Student: The feature that catches my eye at this site is a tryptophan on a helix near the end of the target chain, with the antibody's heavy chain resting against it. The target is a cytoplasmic protein from the red alga Rhodosorus marinus, or perhaps one domain of it. Here are the sequences we start from.
Target: MVGVVITIRLIRDFEYRNVKLMVMRDVDLSCSGAELKANILKRIAEESVFVTLRRSDLNTLKIHQLSAHQYKDQNLVVNLDRDDWVIEDSDRLEDKGVSAEAEISFYNNDAYWSFKQNPVVKW
Starting antibody, heavy then light variable domain: VH: QVQLQQSGPELVKPGASVKISCKASGYTFTNYTMNWVKQRPGQGLEWIGRIFLYYGYINYSEKFKGKATLTADKSSSTAYMHLSSLTSVDSAVYFCARSGGSGSSGGRMDYWGQGTSVTVSS VL: DILLTQSPAILSVSPGERVSLSCRASQSVSVSLHWYQQRTNGSPRPLIKYAAVLESGIPSRFSGSGSGTDFTLNINSVESEDIADYFCQQADKSSTTFGAGTKLELK

Predicted starting complex, target first:
Amino acid sequence: MVGVVITIRLIRDFEYRNVKLMVMRDVDLSCSGAELKANILKRIAEESVFVTLRRSDLNTLKIHQLSAHQYKDQNLVVNLDRDDWVIEDSDRLEDKGVSAEAEISFYNNDAYWSFKQNPVVKW
Amino acid sequence: QVQLQQSGPELVKPGASVKISCKASGYTFTNYTMNWVKQRPGQGLEWIGRIFLYYGYINYSEKFKGKATLTADKSSSTAYMHLSSLTSVDSAVYFCARSGGSGSSGGRMDYWGQGTSVTVSS
Amino acid sequence: DILLTQSPAILSVSPGERVSLSCRASQSVSVSLHWYQQRTNGSPRPLIKYAAVLESGIPSRFSGSGSGTDFTLNINSVESEDIADYFCQQADKSSTTFGAGTKLELK
């Protein structure tokens, strides 16, 4: 078993950039998007720090950055340009190019498309 | 809140056609997939097909190719299923059900319509 | 198509009993197995997603387990409102399928 560390960006709100980070350790990169979602949702249900996310309908995984060595836009909580970076339930993480220290956003699909149509952040 | 409102019951003769509607509200219609599911009395659920308007994707169960035709109207947020050449085995309750589009939860159906009863009698 | 076999077809129980409903897939569906509750004359209601994650608003007496081909829905203390048909769905393939259901009765 070869495990890596990845970070999940749990997005409650795009416009107000309401994001919590979840560090996942010992992740098997051969796992599927469905398995990753199941593990994330289990931790949201069990850990008190995530209580504010329990009524959010987080349903979509999208790669934010593939590894620690990639440049990332500090002003965005989700990558708006790479819709091919969505991880579907049947995809394996390694087949999507995910490696150690990757960041993956987990969010509501409807909220994403709404935000993408008019990506104005509020603070 | 997401709601799926289906058209009312249909009583039809063998050989006729019927068109069932499913009006969606509370979400962006084109960003999710609409499924159609058949349920005969006392039996399980059968998936008929789905339509995803964002890419114009339509997919049918092999069993229902030639029987069902799926369409939708973006302006009214309404999905339609046309059933042709009806016989007694087509008597059932038909549901519309929303599932994820590309990049969301796959074929899990999170919201269901109330069902439309179709009765084919001679 | 992936065949889902649910057992038993009918399960009669008394209030307060623990029940287990089985769903077996003809080939692996990983954790892409979802459970629905359907009361008489009602629409299916999402109950459990990804084999084991409770849907929002579902009482904690419901739980699910399994991966691959063998899945179980548990109700640890049946209440009268739980009288319904229960269906599993695999969503691992583009041609999704459902089991034939388990009818839960109180008696």

Tutor: That tryptophan is Trp113 of the target. Antibody residues are counted straight along each chain as shown, not by an antibody numbering scheme. Everything we discuss, structures and outcomes alike, comes from computation on modelled interfaces; no experiment has tested it.

In the starting model, heavy Asn31 and Tyr54 pack against Trp113, and heavy Tyr32 hydrogen-bonds to the backbone of target Asp110. The third heavy loop reaches target Asn59 and Asn109. On the light chain, Ser30 and Val31 meet the helix around target Glu35, Val53 sits on Leu41, and Tyr50 lies over Ala34, Lys37 and Leu41 while hydrogen-bonding to Asp89.

Student: Take arginine in place of heavy Phe52, in the second heavy loop. The phenylalanine has no steady contact with the target. Which way does predicted binding move?

Tutor: Upward: binding is predicted to improve, so this mutant becomes the running best. Arg52 only grazes target Glu88, while heavy Ser104 now packs on that glutamate and heavy Tyr54 lets go of Trp113. A positive charge near an acidic residue probably helps, though the contact is light.

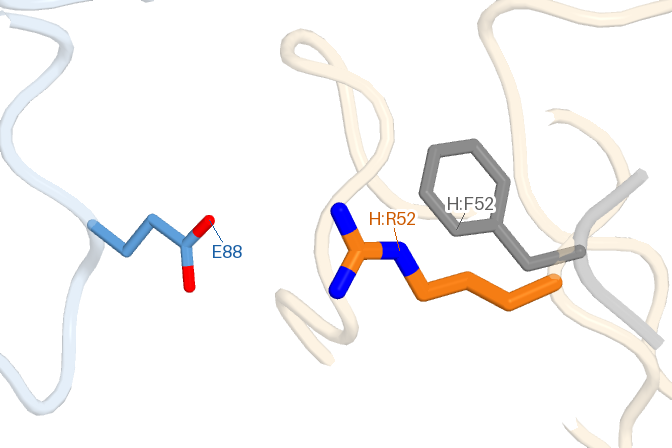
Arginine in place of heavy Phe52, with the old side chain in gray, the new one in orange and target Glu88 in blue. Throughout, dashed lines are the polar contacts of just the one model drawn; the description keeps to bonds found in a majority of the models.

Student: Next, aspartate in place of heavy Asn31, in the first heavy loop. The asparagine packs on Trp113. Would the substitution hurt the antibody's grip?

Tutor: Yes, it is predicted to weaken binding severely, and the running best is unchanged. The model no longer settles on a trustworthy docking, so there are no new contacts to read. The two side chains are close in size, which makes the added negative charge the likely problem, with target Asp110 also near this loop.

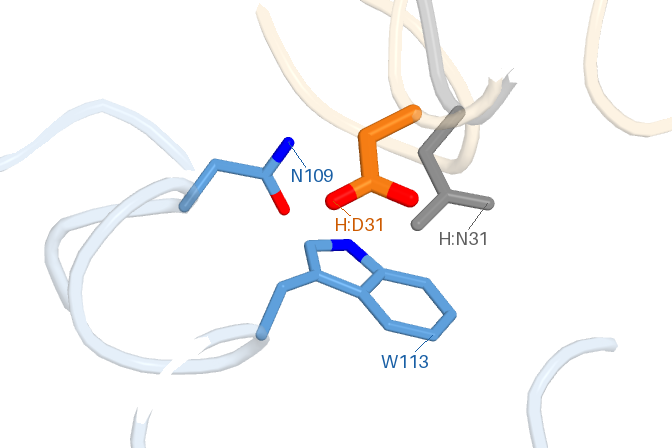
Aspartate in place of heavy Asn31, shown with target Asn109 and Trp113.

Student: On the light chain, consider histidine in place of Tyr50, in the second loop. The tyrosine packs on target Ala34, Lys37 and Asp89, and hydrogen-bonds to Asp89. Would binding suffer?

Tutor: Yes, by a wide margin in the prediction, so we keep the running best. No reliable arrangement of the complex emerges. Histidine is aromatic too, but its ring is smaller and lacks tyrosine's hydroxyl, so it may not cover the same ground.

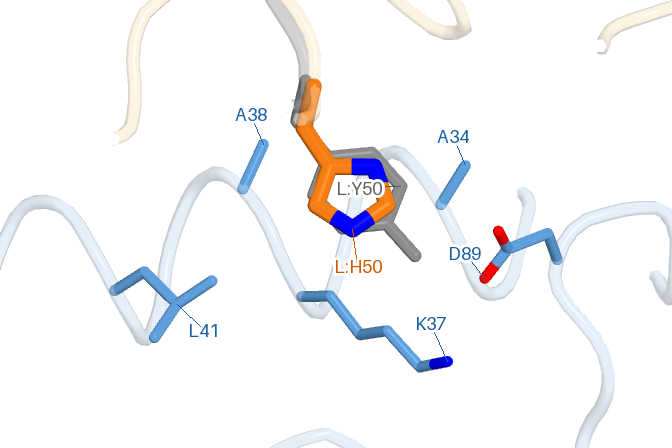
Histidine in place of light Tyr50, laid onto the earlier design's pose, near target Ala34, Lys37 and Asp89.

Student: And leucine in place of light Tyr50, which would replace those same contacts? What does that do to affinity?

Tutor: It lowers it greatly, according to the prediction, and the running best stands. Again the modelled complex is too uncertain to interpret. Leucine is greasy enough to sit on Ala34 but has no polar group to offer Asp89, which plausibly matters.

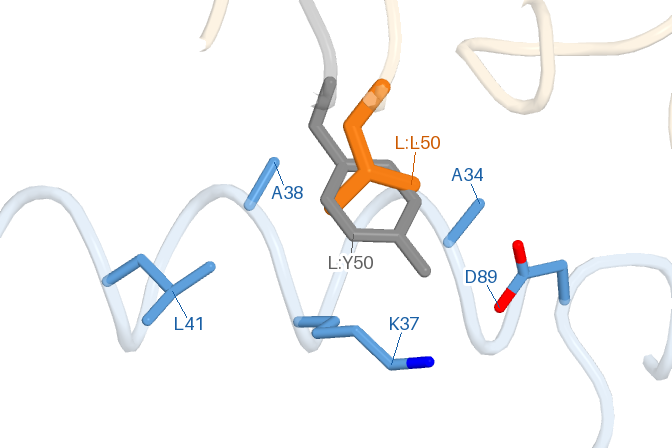
Leucine in place of light Tyr50, beside target Ala34, Lys37, Leu41 and Asp89.

Student: Now a mutant with two substitutions: histidine in place of heavy Thr28, which hydrogen-bonds to target Gln117, and tryptophan in place of light Tyr50, with its contacts to Ala34, Lys37 and Asp89. Which direction?

Tutor: Downward: binding is predicted to deteriorate sharply, and the running best does not change. Neither new residue has a dependable placement. Tryptophan is bulkier than tyrosine and has no hydroxyl, a possible reason, but this mutant alone can't divide the blame between the two positions.

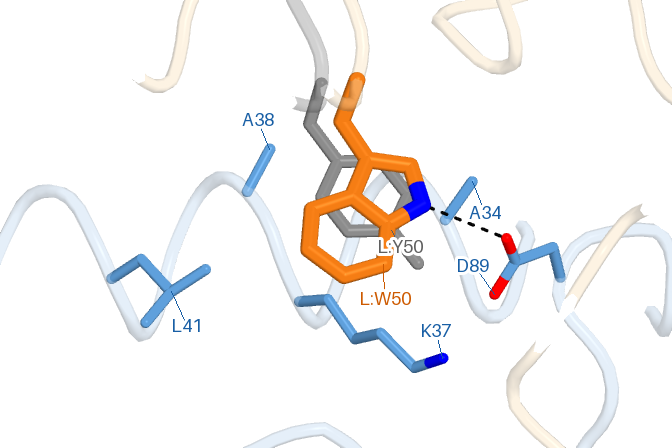
The light-chain half of the double mutant, tryptophan in place of light Tyr50, near target Ala34, Lys37 and Asp89.

Student: Another pair: asparagine in place of heavy Ser104, which packs on and hydrogen-bonds to target Glu88, and lysine in place of light Tyr50, with the contacts we've listed. Does this hurt the grip?

Tutor: Yes, the predicted loss is large, and the running best remains. The docking can't be trusted, so neither residue's contacts can be described. Lysine could in principle attract Asp89, but it also brings a positive charge toward target Lys37 and gives up the aromatic ring. What the asparagine contributes stays unknown.

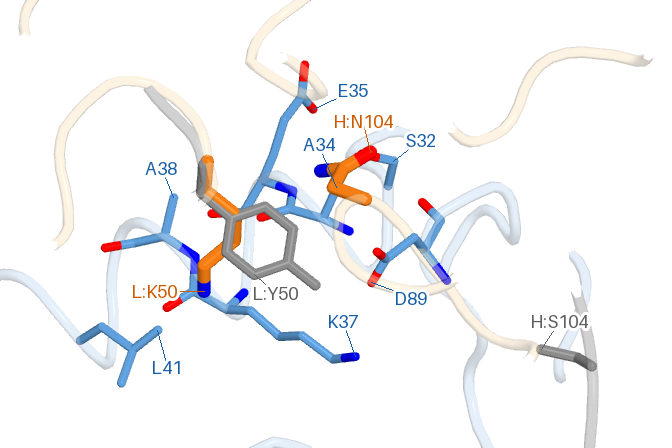
Lysine in place of light Tyr50 and asparagine in place of heavy Ser104, laid onto the earlier design's pose, with target Ala34, Lys37 and Asp89 among the residues drawn.

Student: Let's move to the first light loop: tryptophan in place of Val31, which packs on target Ala34 and Glu35. If that were made, would binding suffer?

Tutor: It would, and heavily, by the prediction; the running best carries on. The model finds no firm position for the complex. Valine is small, and a side chain as large as tryptophan is probably hard to fit against this stretch of helix.

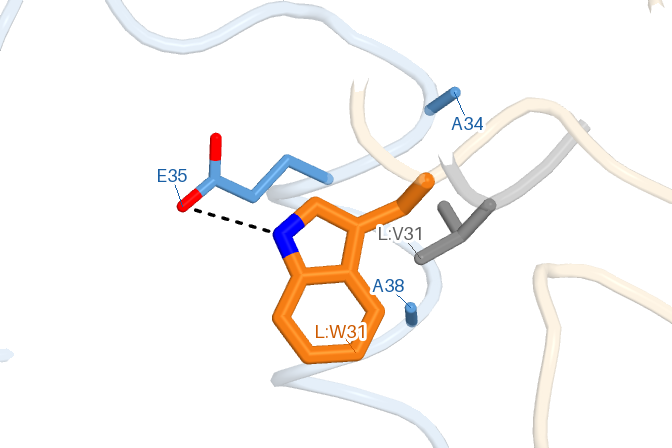
Tryptophan in place of light Val31, near target Ala34, Glu35 and Ala38.

Student: What about serine in place of heavy Thr28, the residue that hydrogen-bonds to Gln117? What does it do to affinity?

Tutor: It raises it, the prediction says, and this mutant is the new running best. Ser28 gives up the bond to Gln117 and makes only slight contact with Trp113. Serine keeps the hydroxyl and sheds a methyl group, but those contacts don't explain the gain.

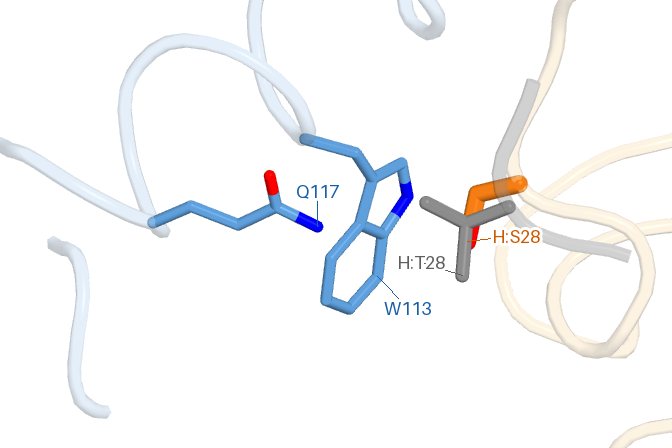
Serine in place of heavy Thr28, with target Trp113 and Gln117.

Student: Here are two substitutions in the third heavy loop: asparagine in place of Gly100, which has no steady target contact, and lysine in place of Arg108, which only skims target Asp57. Which way does binding go?

Tutor: Upward, in the prediction, and the pair enters the running best together. Asn100 hydrogen-bonds to target Thr60 and Asn109, whereas Lys108 has no steady contact. Elsewhere, heavy Ser28 now packs on Trp113, and heavy Ser102 hydrogen-bonds to Glu88 through both backbone and side chain. The polar side chain that glycine lacks is a likely contributor, but the two changes were never separated.

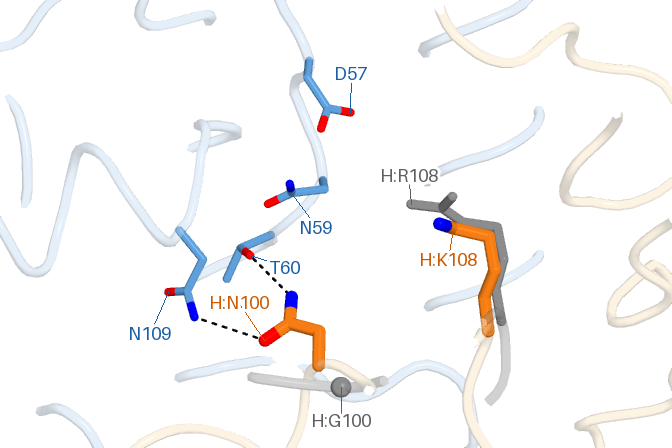
Asparagine in place of heavy Gly100 and lysine in place of heavy Arg108, with target Asp57, Asn59, Thr60 and Asn109.

Student: Back to tryptophan in place of light Tyr50, this time by itself. The tyrosine still packs on Ala34, Lys37 and Asp89 and bonds to Asp89. Would this hurt the grip?

Tutor: Yes, binding is predicted to weaken greatly, leaving the running best as it was. Once more there is no believable pose. So this substitution is damaging without any change at heavy position 28, consistent with a need for tyrosine's size and hydroxyl together.

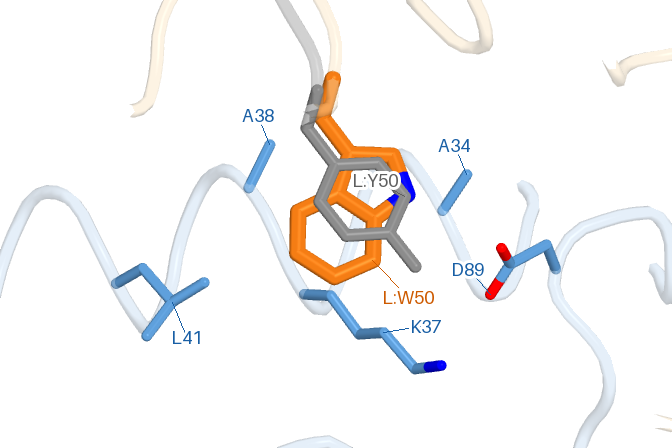
Tryptophan in place of light Tyr50 as a single substitution, near target Ala34, Lys37 and Asp89.

Student: Consider alanine in place of heavy Ser99, in the third heavy loop. The serine has no steady contact with the target. Would binding suffer?

Tutor: No, it is predicted to improve, and the mutant becomes the running best. Ala99 doesn't touch the target steadily either, so the contacts leave this gain unexplained.

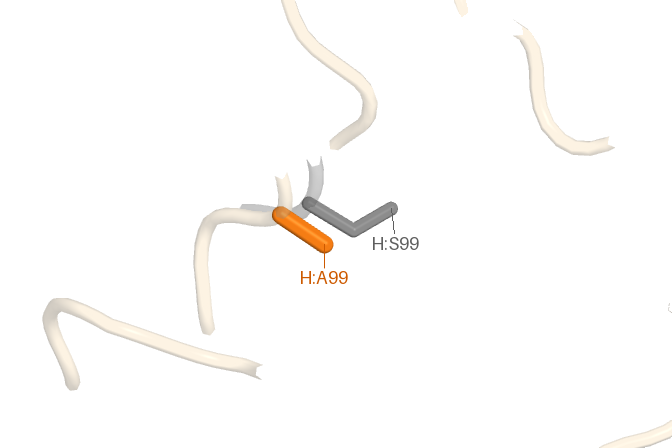
Alanine in place of heavy Ser99, with no target residue close enough to be drawn.

Student: Now arginine in place of light Tyr50. In the current model the tyrosine packs on Ala34, Lys37, Ala38 and Asp89, and keeps its hydrogen bond to Asp89. What happens to affinity?

Tutor: A steep drop is predicted, and the running best holds its place. The complex can't be placed with any assurance. As with lysine, a positive charge near Lys37 replaces a neutral ring, and the nearby Asp89 doesn't appear to compensate.

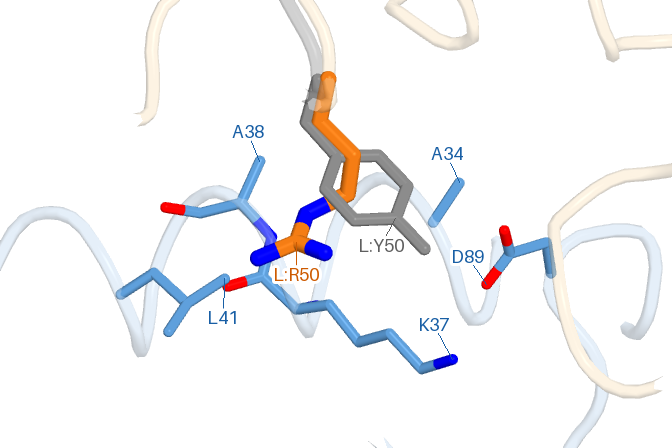
Arginine in place of light Tyr50, laid onto the earlier design's pose, near target Ala34, Lys37, Ala38 and Asp89.

Student: Another double mutant: arginine in place of heavy Tyr32, which packs on Asn109 and hydrogen-bonds to Asn109 and Asp110, and methionine in place of light Val31, which packs on Ala34 and Glu35. Which direction?

Tutor: Downward, and far downward, in the prediction; the running best is kept. Arg32 forms a salt bridge with Asp110, and Met31 packs on Glu35 and Ala38. However, heavy Asn100 loses its contacts with Thr60 and Asn109. One new charge pair may not repay those losses, though the two substitutions can't be judged separately.

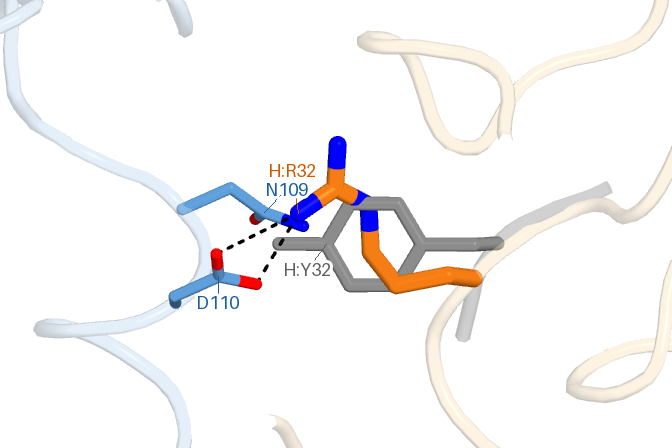
The heavy-chain half of the double mutant, arginine in place of heavy Tyr32, with target Asn109 and Asp110.

Student: Try tryptophan in place of heavy Asn31, which packs on Trp113. Does it hurt the grip?

Tutor: Yes, binding is predicted to weaken, plainly but less drastically than with aspartate there, and the running best stays. Trp31 still packs on Trp113. Heavy Asn100 gains a hydrogen bond to the backbone of Asn59, and the backbone of heavy Gly103 gains one to Glu88, while heavy Ser104 loses its bond to Ser90. That tally doesn't clearly account for the decline.

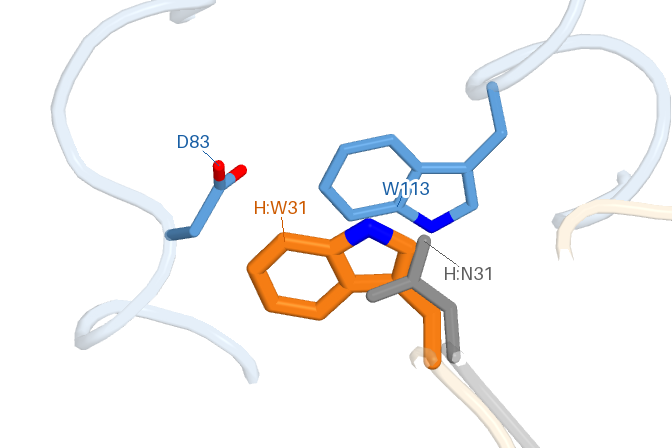
Tryptophan in place of heavy Asn31, with target Asp83 and Trp113.

Student: And serine in place of heavy Tyr27, which just brushes Asp110, together with glutamate in place of light Tyr50, with its packing and its bond to Asp89? Would binding suffer?

Tutor: Yes, very much so by the prediction, and the running best is untouched. No dependable pose results. Glutamate would set a negative charge near Asp89, a plausible cause, but the serine's share is unresolved.

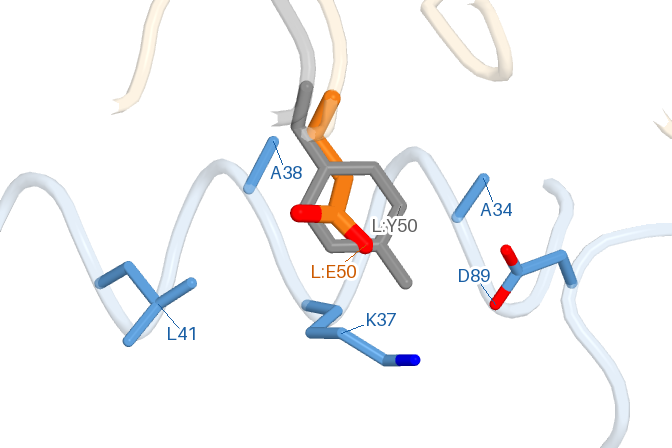
The light-chain half of the double mutant, glutamate in place of light Tyr50, near target Ala34, Lys37 and Asp89.

Student: Which design do we finish with?

Tutor: The one carrying heavy Arg52, Ser28, Asn100, Lys108 and Ala99. It is predicted to bind far better than the start, with a confidently modelled interface.
Final antibody, heavy then light: VH: QVQLQQSGPELVKPGASVKISCKASGYSFTNYTMNWVKQRPGQGLEWIGRIRLYYGYINYSEKFKGKATLTADKSSSTAYMHLSSLTSVDSAVYFCARANGSGSSGGKMDYWGQGTSVTVSS VL: DILLTQSPAILSVSPGERVSLSCRASQSVSVSLHWYQQRTNGSPRPLIKYAAVLESGIPSRFSGSGSGTDFTLNINSVESEDIADYFCQQADKSSTTFGAGTKLELK

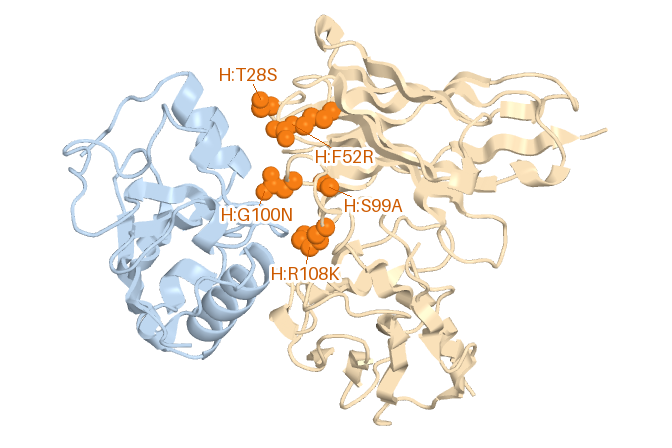
The whole final complex, with the target pale blue, the antibody pale orange and the side chains that differ from the start as orange spheres.

Student: So what does this target want from a binder?

Tutor: The predictions favor a tyrosine at light position 50 above all. Histidine, leucine and tryptophan each failed there alone, as did arginine; lysine and glutamate failed in company. An aromatic ring with a hydroxyl, set over Ala34 and Lys37 and bonded to Asp89, fits all of that.

At light 31, keep a small, nonpolar valine against Ala34 and Glu35. Tryptophan is disfavored, and methionine was tried only alongside another change. At heavy 31, asparagine beside Trp113 is preferred to an acid or a larger ring.

Heavy Tyr32 serves Asn109 and Asp110 well in the final model, though its replacement was never isolated. The third heavy loop should offer small polar groups: Asn100 toward Thr60 and Asn109, Ser102 toward Glu88, and Ser104 toward Ser90.

Positive charge suits the acidic spots when well placed, as with heavy Arg98 at Asp110 and light Lys49 at Asp57, but not at light 50. Avoid adding negative charge near the target's acids; light Glu55 already sits close to Asp57, an untested weak point. And leave room for surprises: the gains at heavy 28 and 99 are predicted, yet the contacts don't say why.